Mutations in a minibinder against a thioredoxin-like protein

The target was a thioredoxin-like fold domain-containing protein from Methanocorpusculaceae. Its binding site consisted mostly of loops, bordered by one face of a helix.

Target sequence: MTPISVEVIGYTYRPCGPFPCDKDRSCGLVECFEKETLAFAFPALEKALKEKYGDRVSLILTSLDEGIPERVVEIVKIDHPPLPIILVNGHVVPVGAISVPRISEYIDAAL

Starting sequence of the 72-residue binder: SKPMKFKAQIRISEKFLKKNPDDKDLKDLLSQAKALLRKVEDEGIDAEKNALVFAKVYLLIQQRINAIRASQ

This is the structural model for those sequences.
Amino acid sequence: MTPISVEVIGYTYRPCGPFPCDKDRSCGLVECFEKETLAFAFPALEKALKEKYGDRVSLILTSLDEGIPERVVEIVKIDHPPLPIILVNGHVVPVGAISVPRISEYIDAAL
Amino acid sequence: SKPMKFKAQIRISEKFLKKNPDDKDLKDLLSQAKALLRKVEDEGIDAEKNALVFAKVYLLIQQRINAIRASQ
């Protein structure tokens, strides 16, 4: 069984609202972190999705801090996605937030 | 088209800057985005050959807008 890949792409040590869900906190994560960075939010997202899906999901964080990989340049050129960029099985999904319920919708569609 | 999406980002960014007029970083990034657009539209530079710089400006604007939202 090949796990569903979830890739999160963004600046990891800059403030970006790393646990932005929406104003209603639909992400299911209720804790506000003192540092609002992707580097801090990603482990929490990984924990939440692993609790829900176990080994059926695999998560990767890709940092833009050291430069923009050419494949990310192509993603931006084609899709103009919001940050953080979320890919499920290599396909950009229109989430643009660390939202457990919204990302889960795309994981469920891929099962 | 790609120039239309970049123009749309500039328009959105201008609206956001109007609500946050003291943000020097966003103002500077928006100035850079407008300069890139002028080079394409007025000087005929090839947007494909300059895809990296367009992507960088786009992503930095997205990041700055997210940071401003998170601080409010």

All structures and binding effects described here were computed, not measured in a laboratory. The binder's third helix lay across a hydrophobic patch formed by target Ile68, Val73, Val76 and Leu83, with target Lys77 and His80 toward one end and the target's Tyr11 to Pro15 stretch toward the other. Each candidate carried binder mutations made on the baseline, meaning the best design up to that point.

With alanine in place of Val40 and Leu60, arginine in place of Leu52 and asparagine in place of Gln62, the binder was predicted to roughly match the baseline, which was kept. Arg52 formed a salt bridge with target Glu70 and a hydrogen bond to the target's Ile68 backbone, while Asn62 bonded to the target's Leu83 backbone. Ala60 gave up most of the packing against target Tyr11, perhaps offsetting those gains.

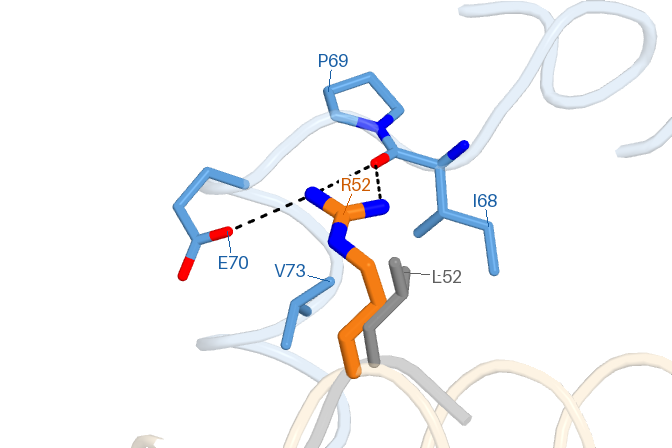
Arginine (orange) in place of Leu52 (gray), with target Ile68, Glu70 and Val73 in blue. Each close-up shows one of several predicted models, with close polar atoms joined by dashes; the text counts only contacts that most of the models share.

Benchmarked against the baseline, the candidate with leucine in place of Gln63 ranked far lower for predicted binding. Glutamine had rested against target Tyr11 and Arg14 and hydrogen-bonded to the target's Pro15 backbone. Leucine's side chain cannot make that bond, which may explain why no reliable complex emerged.

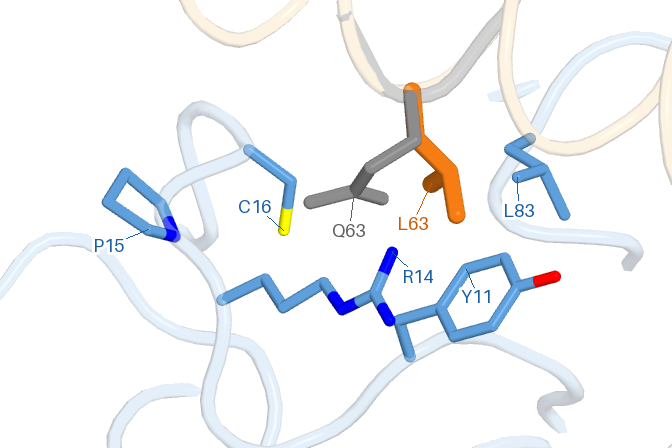
Leucine in place of Gln63, overlaid on the baseline pose beside target Tyr11, Arg14 and Pro15.

Judged against the baseline, glutamine in place of Glu48, aspartate in place of Ala51, isoleucine in place of Lys56 and lysine in place of Leu60 conferred greatly diminished predicted binding. The binder could not be placed with any certainty. Glu48's salt bridge to target Lys77 was no longer possible, and a charge replaced the leucine that had met target Tyr11; either could have contributed.

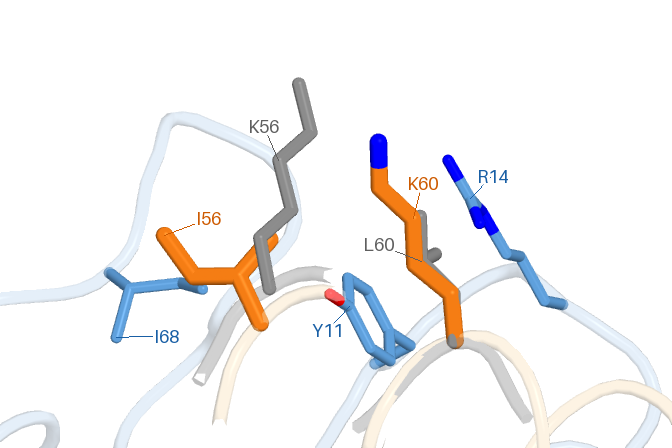
Isoleucine in place of Lys56 and lysine in place of Leu60, overlaid on the baseline pose beside target Tyr11, Arg14 and Ile68.

The candidate with asparagine in place of Glu48, valine in place of Ala55 and Gln62, and phenylalanine in place of Asn66 was expected to bind far less avidly than the baseline. Phe66 touched target Gly17, Pro18 and Leu83 but lacked asparagine's hydrogen bond to the Leu83 backbone. Asn48 hardly reached target Lys77, and binder Tyr58 lost its hold on target Pro81. The added hydrophobic contact apparently did not compensate.

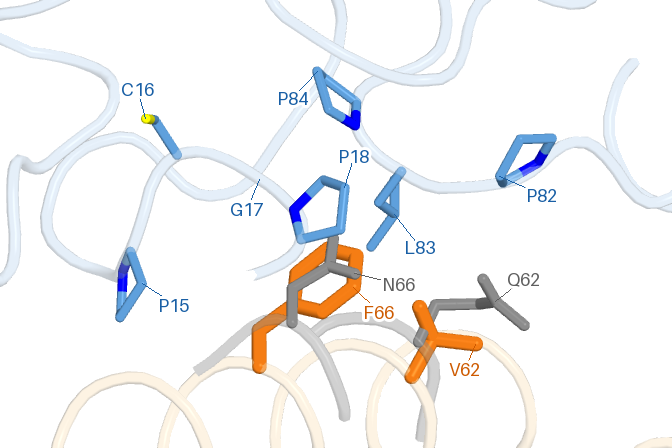
Phenylalanine in place of Asn66 and valine in place of Gln62, with target Gly17, Pro18 and Leu83.

With leucine in place of Lys56, lysine in place of Leu59, methionine in place of Gln62 and histidine in place of Ala67, the binder was predicted to fall far short of the baseline. No convincing bound arrangement was found. Leu59 had sat among target Ile68, Val76 and Leu83, where burying a charge would probably be costly, although that mutation was not tested alone.

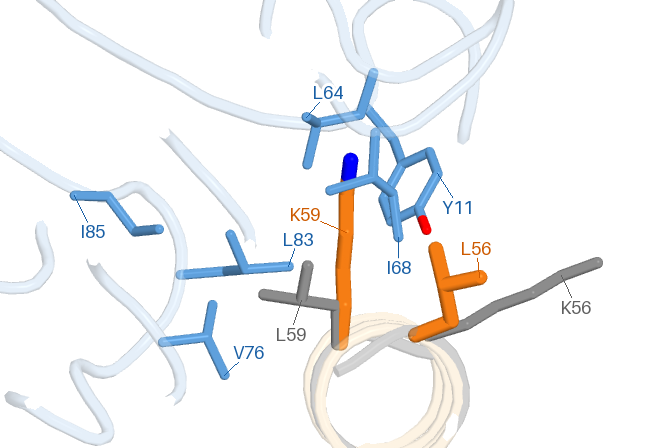
Lysine in place of Leu59 and leucine in place of Lys56, overlaid on the baseline pose beside target Ile68, Val76 and Leu83.

Set against the baseline, the candidate with asparagine in place of Lys5, glutamine in place of Phe6, methionine in place of Leu52 and isoleucine in place of Asn66 ranked far lower for computed binding. The binder shifted, and Asn5 only grazed target His80, where lysine had packed. Ile66 contacted target Pro15 and Leu83, but its side chain could not keep the backbone hydrogen bond.

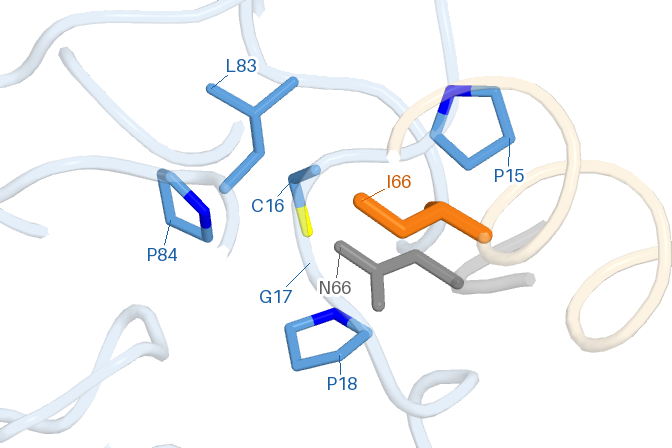
Isoleucine in place of Asn66, with target Pro15, Gly17 and Leu83.

Relative to the baseline, tyrosine in place of Lys5 conferred improved predicted binding. Both side chains reached target His80 from the binder's first helix, but an aromatic ring plausibly offered the histidine a broader, more rigid surface. Binder Asn66 also gained contact with target Gly17. This candidate became the baseline.

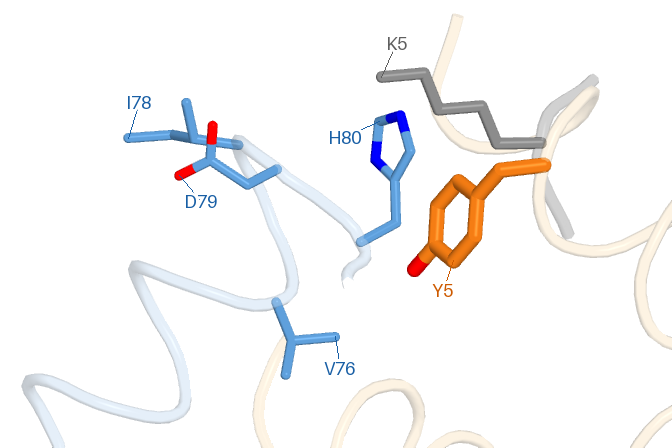
Tyrosine in place of Lys5, with target Val76 and His80.

The candidate with threonine in place of Tyr5, valine in place of Tyr58 and Gln62, and isoleucine in place of Leu60 was expected to bind much less avidly than the baseline. Its position on the target was unresolved. Tyr58 had lain against target Val76, His80 and Pro81 and hydrogen-bonded to the backbone of the latter pair. Short, nonpolar valine was unlikely to fill that role, and losing the Tyr5 ring may have added to the cost.

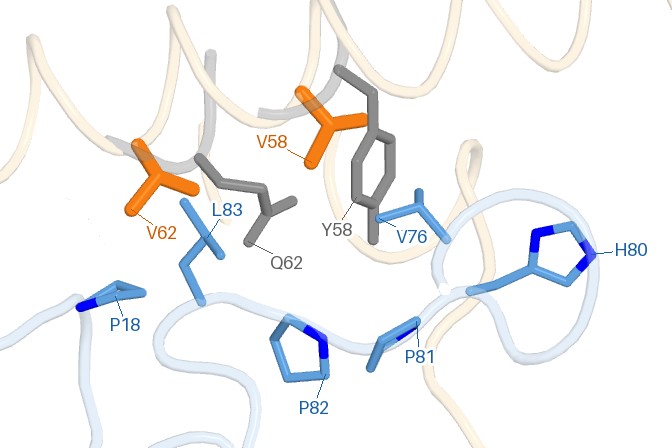
Valine in place of Tyr58 and Gln62, with target Val76, His80, Pro81 and Leu83.

With glutamine in place of Lys2, tryptophan in place of Tyr5, valine in place of Leu59 and glycine in place of Ala70, the binder underperformed the baseline in the prediction. Trp5 kept target His80 and added target Val76, whereas Val59 lost Val76 and picked up target Tyr11. Gly70 lacked alanine's contact with target Pro15. The smaller side chains may have loosened the fit.

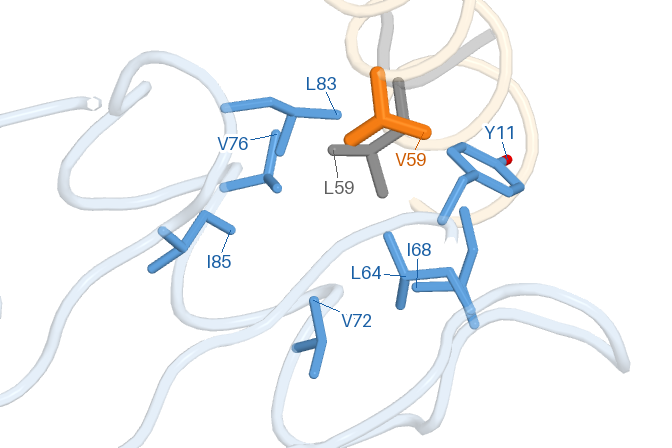
Valine in place of Leu59, with target Tyr11, Ile68, Val76 and Leu83.

Benchmarked against the baseline, the candidate with glutamate in place of Tyr5 ranked lower for predicted binding. Glu5 still touched target His80, though binder Ala70 lost contact with target Pro15. Like lysine, glutamate is flexible and charged, and it seemed a poorer partner for the histidine than tyrosine.

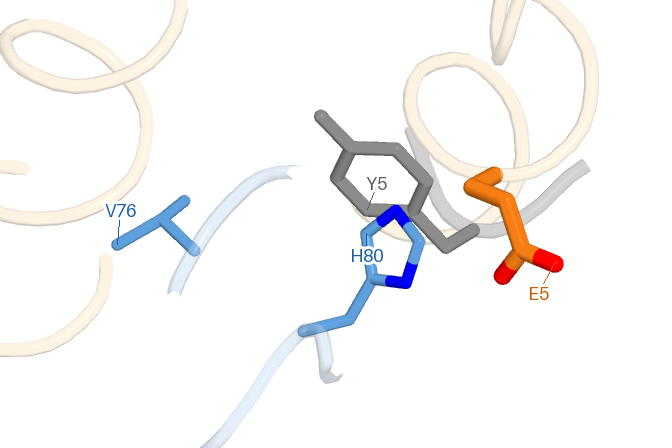
Glutamate in place of Tyr5, with target Val76 and His80.

Judged against the baseline, leucine in place of Glu48, methionine in place of Ala51, glycine in place of Gln63 and valine in place of Ala70 sharply diminished modelled binding. No dependable pose resulted. The mutations removed the acid paired with target Lys77 and the amide bonded to target Pro15, both plausible causes, and also enlarged the alanines beside those same target residues.

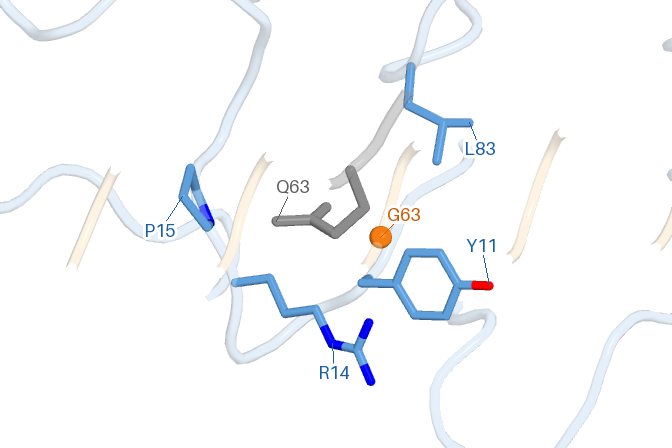
Glycine in place of Gln63, with target Tyr11, Arg14 and Pro15.

The candidate with arginine in place of Glu48 was expected to bind far less avidly than the baseline. It found no clear seat on the target. Reversing the charge in this binder loop presumably turned attraction to target Lys77 into repulsion.

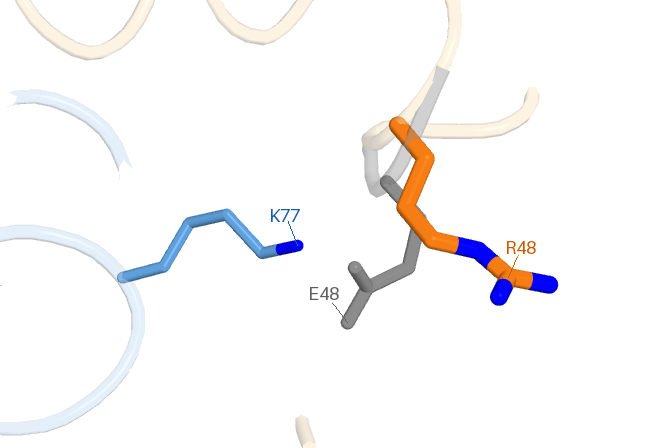
Arginine in place of Glu48, overlaid on the baseline pose beside target Lys77.

With phenylalanine in place of Lys2, isoleucine in place of Leu26, serine in place of Gln62 and glutamine in place of Arg64, the binder was predicted to outperform the baseline. Of these, only Ser62 steadily contacted the target, keeping glutamine's packing against target Leu83 and adding a hydrogen bond to its backbone. Elsewhere, binder Tyr5 reached target Val76 and binder Asn66 bonded to the target's Gly17 backbone. No mutation could be credited alone, and all were carried into the new baseline.

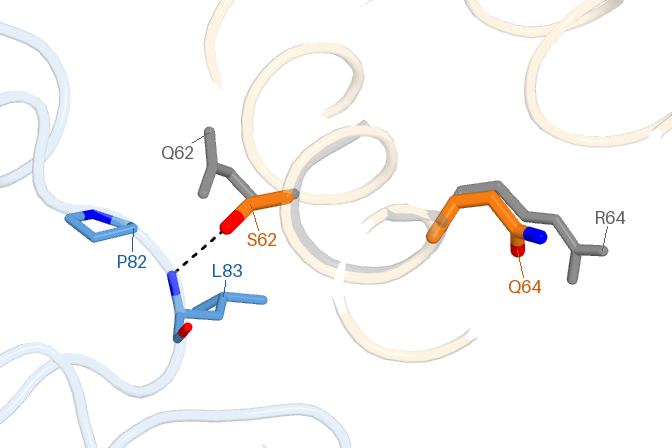
Serine in place of Gln62 and glutamine in place of Arg64, with target Pro82 and Leu83.

Compared with that baseline, the candidate with valine in place of Ala51 and Ala55, phenylalanine in place of Leu60 and tyrosine in place of Arg69 ranked far lower for predicted binding. The complex could not be modelled reliably. Ala51 had fitted against target Lys77, Ala55 against target Val73 and Val76, and Leu60 against target Tyr11, so extra bulk may have kept the helix from seating.

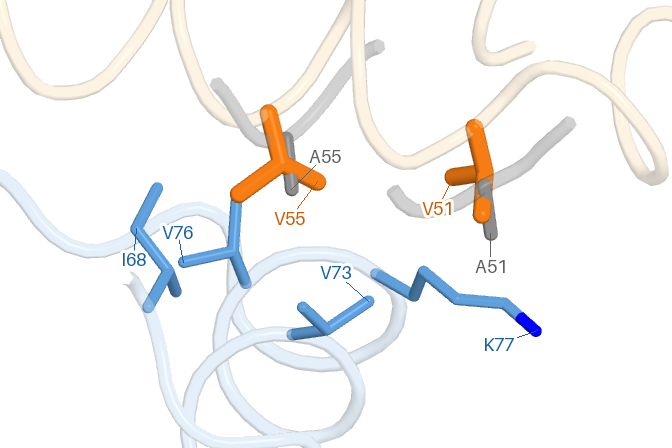
Valine in place of Ala51 and Ala55, with target Val73, Val76 and Lys77.

Judged against the baseline, phenylalanine in place of Tyr5, glycine in place of Leu52 and arginine in place of Gln63 and Ala70 conferred much weaker predicted binding. Arg63 lacked the hydrogen bond to target Pro15 and brought a like charge close to target Arg14. Phe5 missed target Val76, and binder Ser62 and Asn66 lost their bonds to target Leu83 and Gly17, respectively. New bonds from Arg70 to the target backbone at Gly17 and Phe19 were apparently not enough.

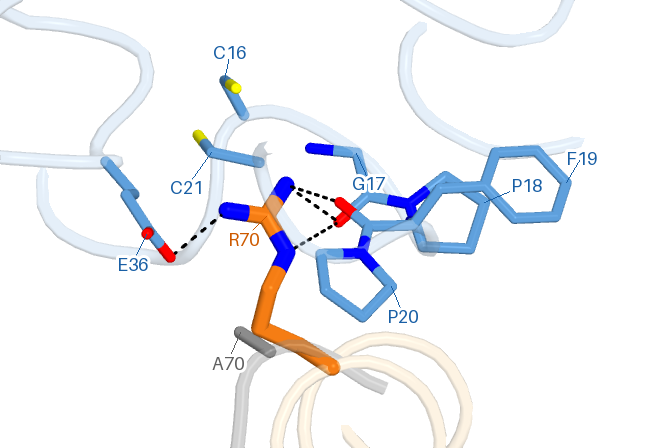
Arginine in place of Ala70, with target Gly17, Pro18 and Phe19.

The candidate with tryptophan in place of Tyr5, aspartate in place of Glu48, glutamine in place of Leu59 and phenylalanine in place of Leu60 was expected to bind far less avidly than the baseline. With no trustworthy pose, the cause stayed uncertain. Polar Gln59 probably suited the hydrophobic patch poorly, and the shorter Asp48 may have struggled to reach target Lys77.

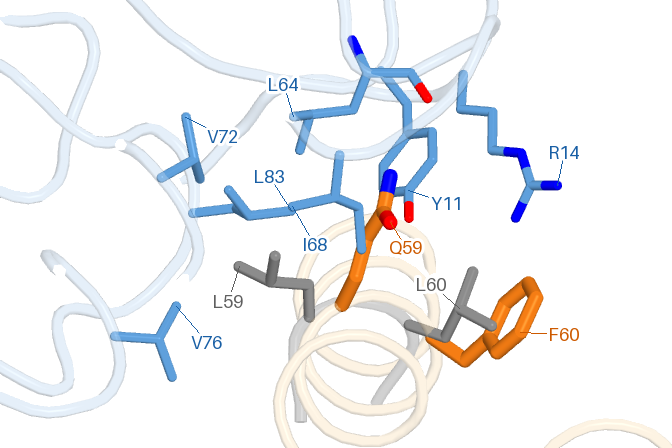
Glutamine in place of Leu59 and phenylalanine in place of Leu60, overlaid on the baseline pose beside target Tyr11, Ile68, Val76 and Leu83.

The best design overall, predicted to bind better than the start, combined tyrosine in place of Lys5 with the later set of Phe2, Ile26, Ser62 and Gln64.

Final sequence: SFPMYFKAQIRISEKFLKKNPDDKDIKDLLSQAKALLRKVEDEGIDAEKNALVFAKVYLLISQQINAIRASQ

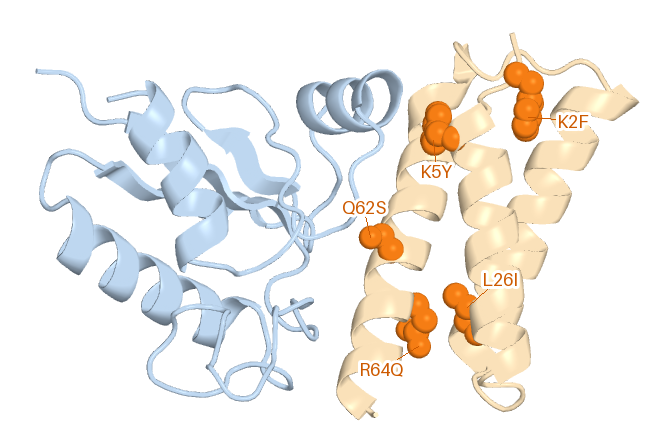
The whole final complex, with the target pale blue, the binder pale orange and side chains that differ from the start as orange spheres.

The predictions favored a binder with a snug hydrophobic center: Leu59 among target Ile68, Val76 and Leu83, small alanines at 51 and 55 against the target helix, and tyrosines at 5 and 58 beside target His80. Around it they favored glutamate at 48 opposite target Lys77, and neutral polar side chains able to hydrogen-bond to the target's loop backbone, with Gln63 reaching target Pro15, Ser62 reaching target Leu83, and Asn66 reaching target Gly17 and Leu83. Single mutations supported the choices at binder positions 5, 48 and 63, while the rest were inferred from combinations. The changes to avoid, on these predictions, were positive charge at 48 or 63, polar side chains at 59, loss of the Tyr58 ring, extra bulk at 51 or 55, and nonpolar replacements for the amides at 63 and 66.